# Substitutions in a minibinder against a metagenomic tail protein

A phenylalanine near the start of the target's chain lies on a strand at the binding site, with a methionine two positions along and a pair of arginines beyond it. The target is a tail protein from metagenomes, possibly a single domain of it, and the binder is a 63-residue miniprotein.

Target sequence: MKYFQMFRITGVANSITYDSGLKSTESEKKRLVSCHISVEKYAATDDNEVQGWHERAKVFDIPEKMFPTELNNATAMTAAGSKIQSVPVDLDIPVGEIFKVAIKCAATDVDVRGAYEYEIIT

Starting binder sequence: SMFYNMTTEERMKALNKLKKKGVVIEDDYQRFKAALENGESDDSDDIKDFAFLLEVYMERYGQ

All structures and outcomes here were computed rather than measured, so every effect on binding is a prediction.

The binder's third helix initially lay across target Phe4, Met6, His36 and Ile84, with salt bridges to target Arg8 and Arg113 at one end and target Glu117 at the other. Each step was compared with the parent sequence, the best design up to that point. Substitutions were always in the binder, and the target's residues are labeled as such.

## The third helix and the neighboring loop

The first step put isoleucine in place of Val24, aspartate in place of Glu26 and leucine in place of Phe52. Only Phe52 had made steady contact, reaching target Met6, His36, Ile37, Ile84, Arg113, Gly114 and Ala115. The variant ranked better and became the parent sequence. Leu52 kept target Met6, Ile84, Arg113 and Gly114, while Asp46 gained a salt bridge to target Arg8 and Tyr57 reached target Phe4. A smaller side chain may have let the helix settle, although no substitution was tested alone.

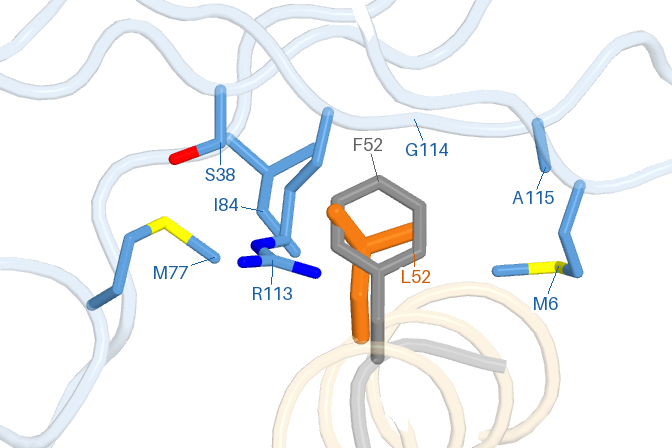
Leucine in place of Phe52 near target Met6, Ile84 and Arg113, with the old side chain gray, the new one orange and target residues blue. Here and below, any dashes link polar atoms that lie close in one sampled model; the description keeps to bonds found in a majority of the models.

Asparagine in place of Asp46 was combined with tyrosine in place of Leu52, altering the salt bridge to target Arg8 and the contact around target Gly114. The pair was computed to be unfavorable. Tyr52 hydrogen-bonded to the backbone of target His36 and Ile37, but the bridge disappeared and Val56 left target Phe4 and Ile84. The ring may have displaced the helix.

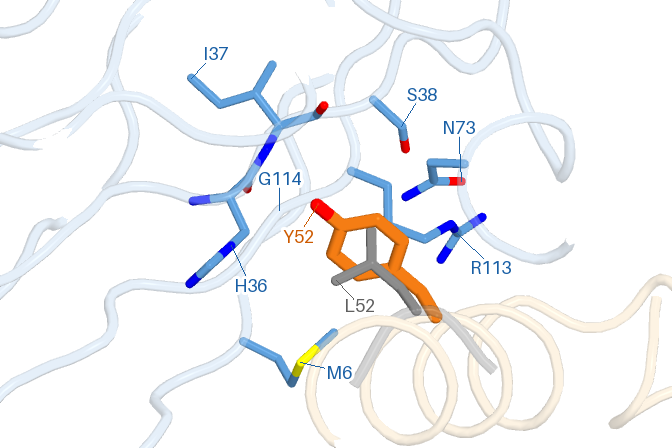
Tyrosine in place of Leu52, with target Met6, His36, Ile37 and Ser38.

Next came glycine in place of Asp43, a loop residue without steady contact, and tyrosine in place of Asp49, which paired with target Arg8 and Arg113. This design ranked far worse, and no reliable complex was obtained. Crowding by the ring or a looser loop could have been responsible.

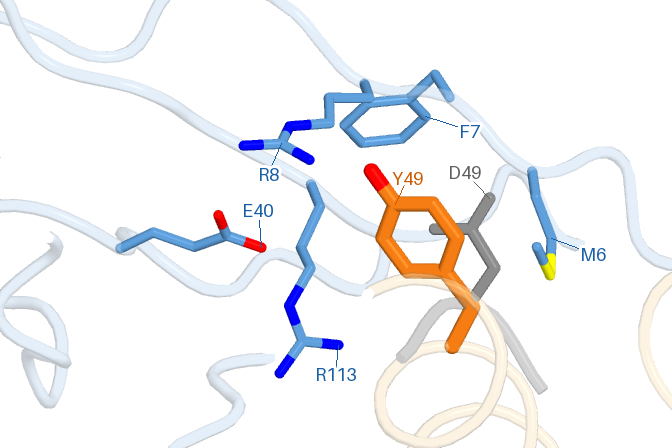
Tyrosine in place of Asp49, with target Met6, Arg8 and Arg113.

Aspartate in place of Ser1, which had no lasting contact, accompanied proline in place of Val23, whose backbone hydrogen-bonded to that of target Phe4. The ranking was essentially unchanged, and the parent sequence was kept. Pro23 rested against target Phe4, perhaps offsetting the lost hydrogen bond, and Asp46 lost its salt bridge.

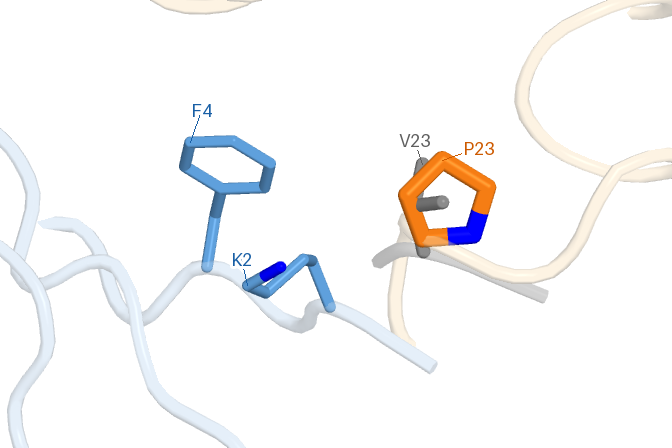
Proline in place of Val23, with target Lys2 and Phe4.

Tyrosine in place of Arg31 came with serine in place of Val56. The arginine had been near the like charge of target Arg8, and the valine had touched target Phe4, His36 and Ile84. Binding was predicted to be much weaker. Tyr31 made no steady contact and Ser56 retained only target His36, suggesting that lost nonpolar packing outweighed any relief from repulsion.

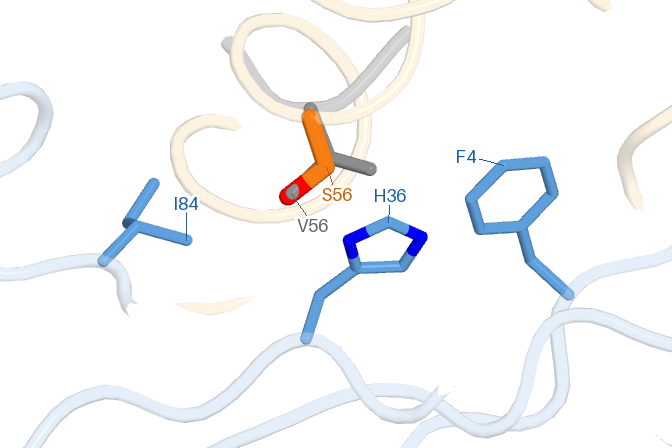
Serine in place of Val56, with target Phe4, His36 and Ile84.

## Around the target's arginines

Glutamate in place of Asp43 was tested with leucine in place of Asp49, the partner of target Arg8 and Arg113. The variant was predicted to bind more tightly and was carried forward. Glu43, like the aspartate, had no steady contact, while Leu49 lay against target Met6 and Arg113. Asp45 lost its bonds to target Arg113, and Arg31 was no longer close to target Arg8. Covering the methionine and the arginine's hydrocarbon stem was plausibly worth more than exposed salt bridges.

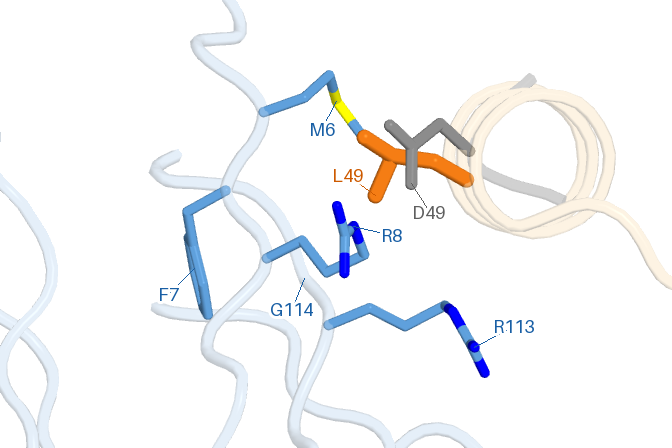
Leucine in place of Asp49, with target Met6, Arg8 and Arg113.

The following step placed arginine at Lys48 and aspartate in place of Leu49. The lysine had bridged to target Glu40 and leaned on target Arg113, beside the leucine's contacts with target Met6 and Arg113. The result ranked worse. Asp49 recovered its salt bridges but did not touch target Met6, Arg48 missed target Glu40, and Arg31 again approached target Arg8. This supported a preference for leucine at 49, though Arg48 may have shared the cost.

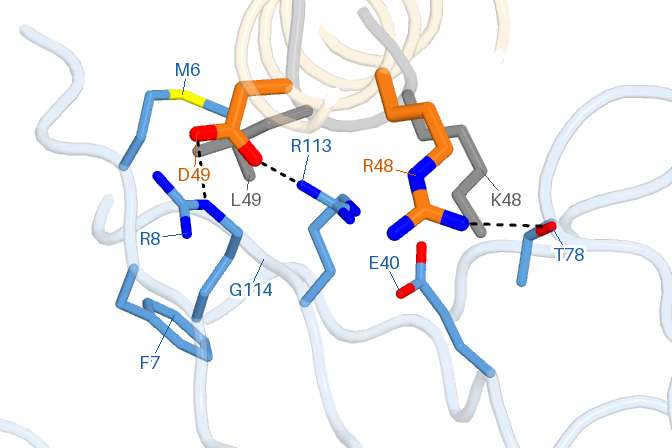
Arginine in place of Lys48 and aspartate in place of Leu49, with target Met6, Arg8, Glu40 and Arg113.

Methionine in place of Lys21, which only grazed target Met1, was paired with phenylalanine in place of Leu52, then touching target Ile84, Arg113 and Gly114. The combination was computed to be strongly unfavorable. Met21 stayed peripheral. Phe52 left target Ile84 and reached target His36, Ile37, Ser38 and Gln85, while Lys48 lost its bridge to target Glu40. As with tyrosine, a ring here apparently widened the contact at the expense of neighboring interactions.

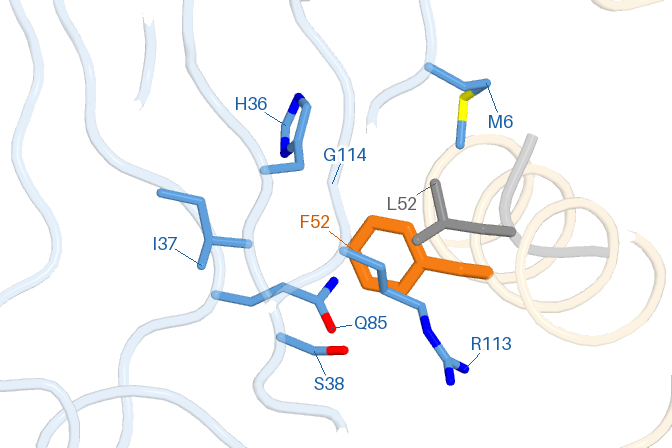
Phenylalanine in place of Leu52, with target His36, Ile37, Ser38 and Gln85.

## The C-terminal half of the third helix

Glutamine in place of Glu55 was introduced with valine in place of Tyr61. The glutamate had rested on target Ile84, and the tyrosine had touched target Lys2 and Phe4 and hydrogen-bonded to target Glu117. This design ranked better and replaced the parent sequence. Gln55 still met target Ile84, whereas Val61 kept only target Phe4. A neutral amide may suit a nonpolar neighbor better than a carboxylate does, but the two effects were not separated.

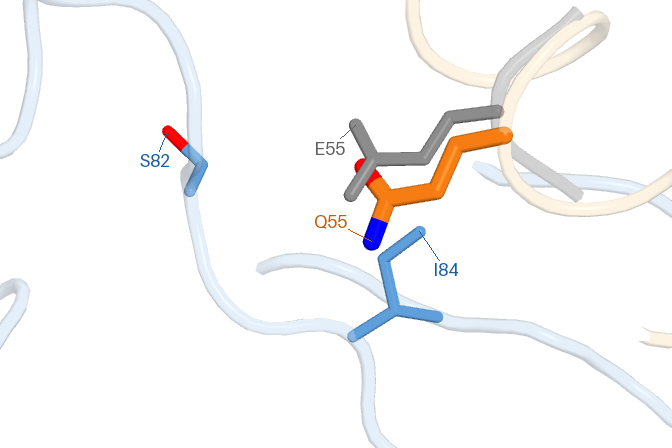
Glutamine in place of Glu55, with target Ser82 and Ile84.

Aspartate in place of Lys48, the partner of target Glu40, was combined with tryptophan in place of Val56, which now touched target Phe4 and His36. The variant ranked far worse and had no dependable binding mode. An acid near target Glu40 would be repelled, and an indole may not have fitted the valine's space.

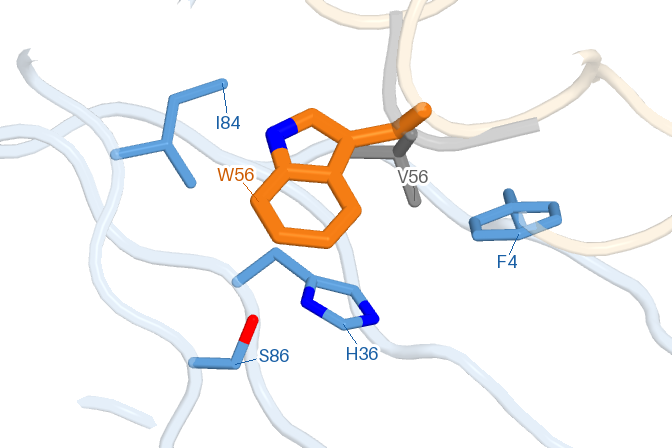
Tryptophan in place of Val56, with target Phe4, His36 and Ile84.

## The strand edge and the helix core

Glycine in place of Val23 and asparagine in place of Gln55 shortened the residues that met the target Phe4 backbone and target Ile84, respectively. Much weaker binding was predicted. Gly23 preserved the backbone hydrogen bond, but Asn55 scarcely reached target Ile84. Arg60 gained contact with target Phe4, and Lys48 no longer rested on target Arg113. Shorter reach at 55 and a more flexible loop were both plausible causes.

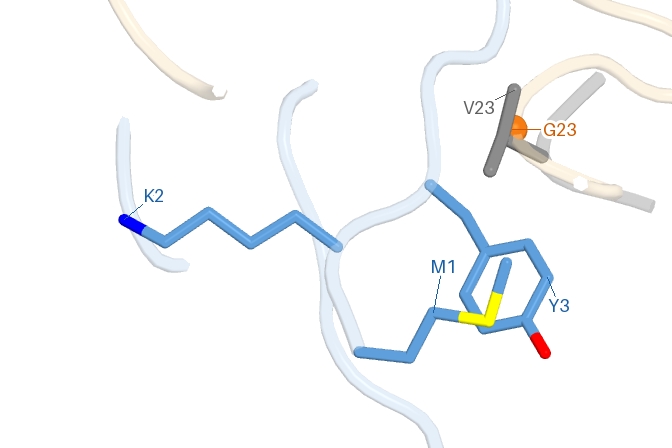
Glycine in place of Val23, with target Met1, Lys2 and Tyr3.

Alanine in place of Val23, at the same backbone bond, came with leucine in place of Asp45, which bridged to target Arg8 and lay near target Glu40. The pair was computed to be unfavorable. The backbone bond survived, and Leu45 touched target Arg8 but could not pair with its charge. Losing that bridge may have mattered, as may the smaller side chain at 23.

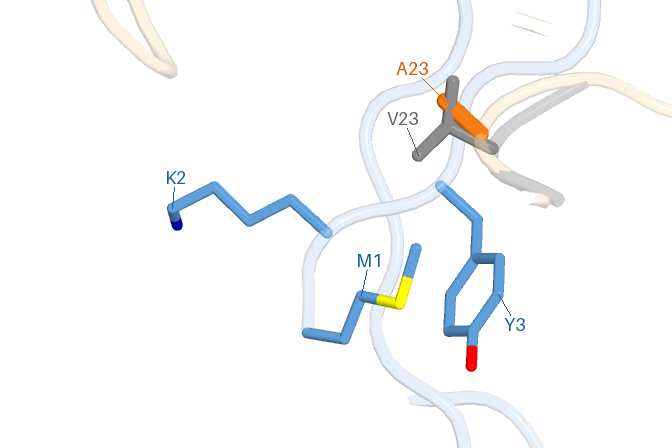
Alanine in place of Val23, with target Met1, Lys2 and Tyr3.

One step combined tryptophan in place of Val23, isoleucine in place of Leu52 and lysine in place of Tyr57. Val23 and Tyr57 had met target Phe4, and Leu52 target Ile84, Arg113 and Gly114. It ranked far worse, with no trustworthy placement on the target. Disturbing both nonpolar regions together may have been too much, but no single cause could be identified.

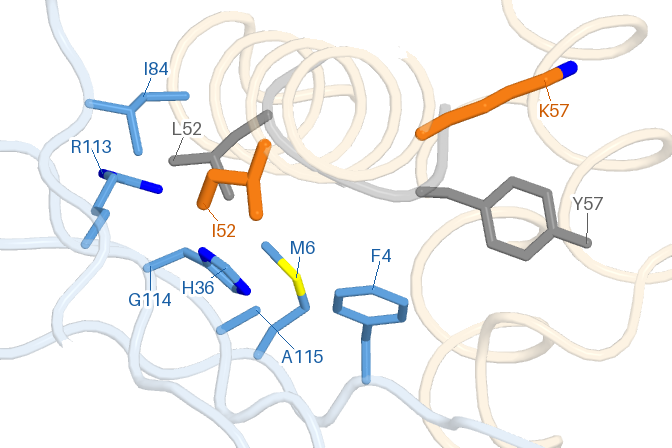
Isoleucine in place of Leu52 and lysine in place of Tyr57, with target Phe4, Met6, Ile84 and Arg113.

Another put methionine in place of Ser1, tryptophan in place of Asp28 and glutamine in place of Lys48. Ser1 had no steady partner, Asp28 touched target Met6 and hydrogen-bonded to its backbone, and Lys48 paired with target Glu40. The set was computed to be highly unfavorable, and the complex could not be modeled with confidence. Two polar anchors had probably been removed at once.

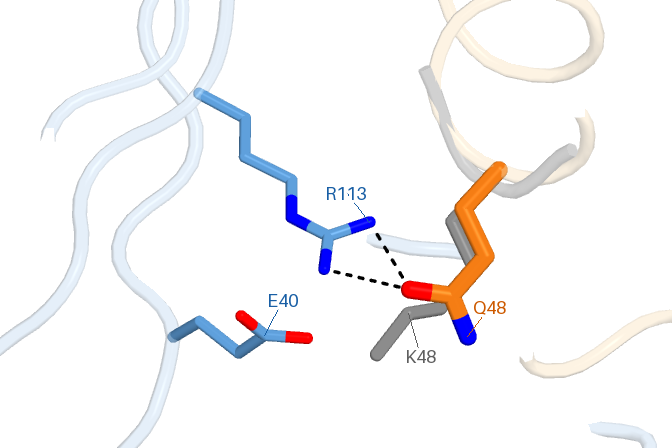
Glutamine in place of Lys48, with target Glu40 and Arg113.

Tyrosine in place of Leu53, alanine in place of Val56 and lysine in place of Arg60 were then tested together. The leucine had covered target Phe4 and Met6, the valine target Phe4 and His36, and the arginine had touched target His36 and bridged to target Glu117. The design ranked far worse, without a reliable pose. Added bulk at 53 and reduced bulk at 56 may have spoiled the fit around target Phe4.

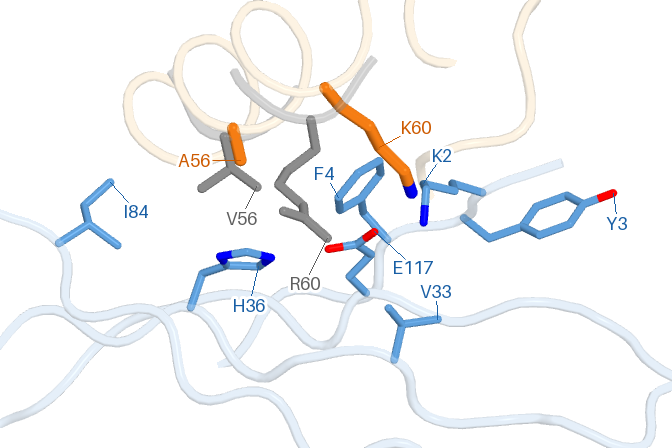
Lysine in place of Arg60 and alanine in place of Val56, laid onto the earlier design's pose, with target Phe4, His36 and Glu117.

Isoleucine in place of Lys48 and proline in place of Leu53 changed the residues facing target Glu40 and target Phe4 and Met6, respectively. Binding was predicted to be far weaker, and the binder's position was uncertain. Proline likely disrupted the helix, and isoleucine could not form the salt bridge.

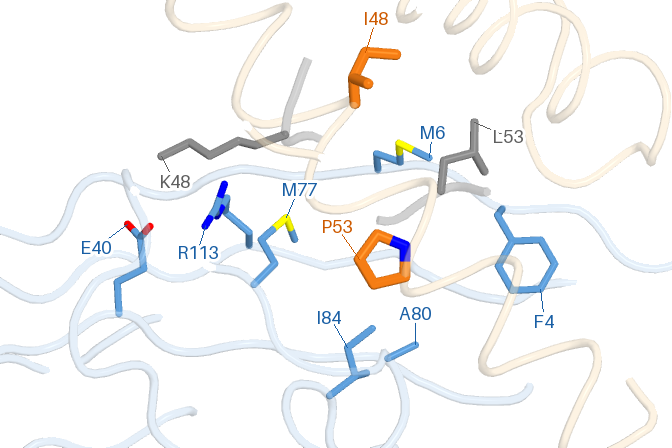
Isoleucine in place of Lys48 and proline in place of Leu53, with target Phe4, Met6, Glu40 and Arg113.

## Both ends of the third helix and its middle

Valine in place of Glu43, glutamate in place of Asp45 and phenylalanine in place of Arg60 came together. Glu43 had brushed target Thr78, while Asp45 and Arg60 had bridged to target Arg8 and Glu117. The variant ranked much worse. Val43 had no steady contact, Glu45 touched target Arg8 without bridging, and Phe60 kept only target His36. Losing a salt bridge at each end probably outweighed the contacts Leu52 gained with target Met6 and Ser38.

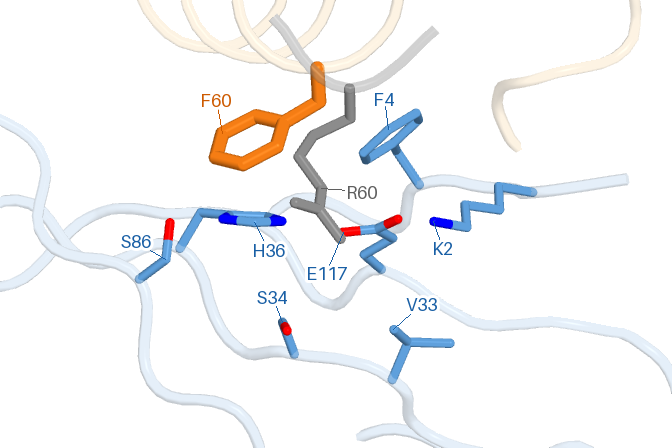
Phenylalanine in place of Arg60, with target Lys2, His36 and Glu117.

Isoleucine in place of Glu43, at the fringe near target Thr78, was paired with tyrosine in place of Leu53, which lay on target Phe4 and Met6. This was computed to be very unfavorable, and no credible complex emerged. Both variants carrying Tyr53 fared this way, suggesting too little room for the ring, although neither isolated it.

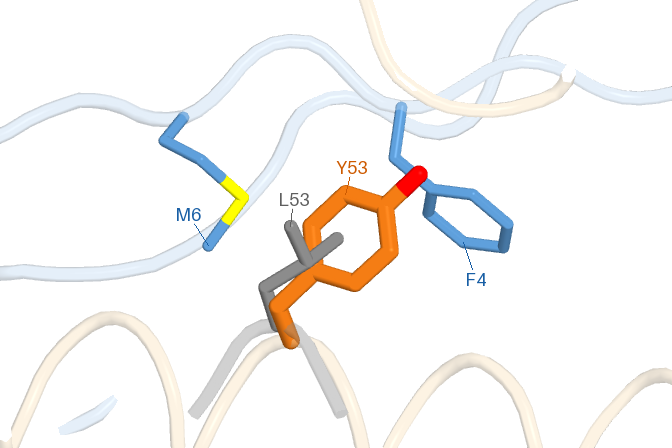
Tyrosine in place of Leu53, with target Phe4 and Met6.

## The interface as a whole

The best design was the one that introduced Gln55 and Val61, on top of Ile24, Asp26, Glu43, Leu49 and Leu52. It ranked far better than the starting binder, and its interface was predicted with confidence.

Final binder sequence: SMFYNMTTEERMKALNKLKKKGVIIDDDYQRFKAALENGESDESDDIKLFALLLQVYMERVGQ

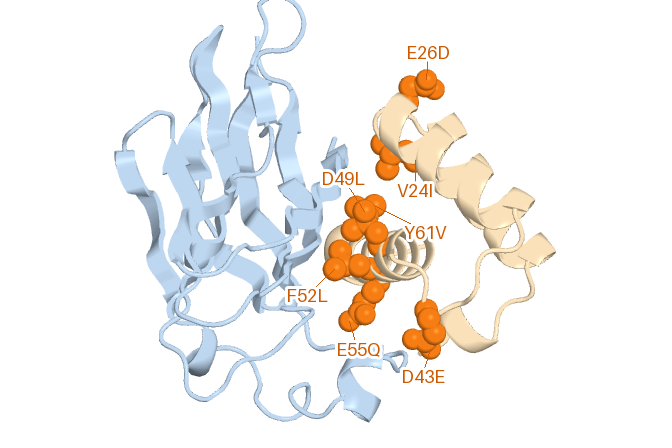
The final complex, with the target pale blue, the binder pale orange and side chains that differ from the start as orange spheres.

The predictions favored medium-sized aliphatic side chains along the third helix: Leu49 over target Met6 and Arg113, Leu52 against target Ile84 and Gly114, Leu53 over target Phe4 and Met6, and Val56 by target Phe4 and His36. Tyr57 and Val61 completed the cover of target Phe4, Phe32 added to that of target Met6, and the neutral Gln55 was long enough to reach target Ile84.

Around this core, the favored design kept salt bridges from Asp45 to target Arg8, Lys48 to target Glu40 and Arg60 to target Glu117. Val23 and Asp28 hydrogen-bonded to the target's backbone at Phe4 and Met6.

Although the evidence came from combined substitutions, the predictions argued against aromatic rings at 49, 52, 53 and 56, proline within the helix, shorter side chains at 55 or 56, and loss of the flanking salt bridges.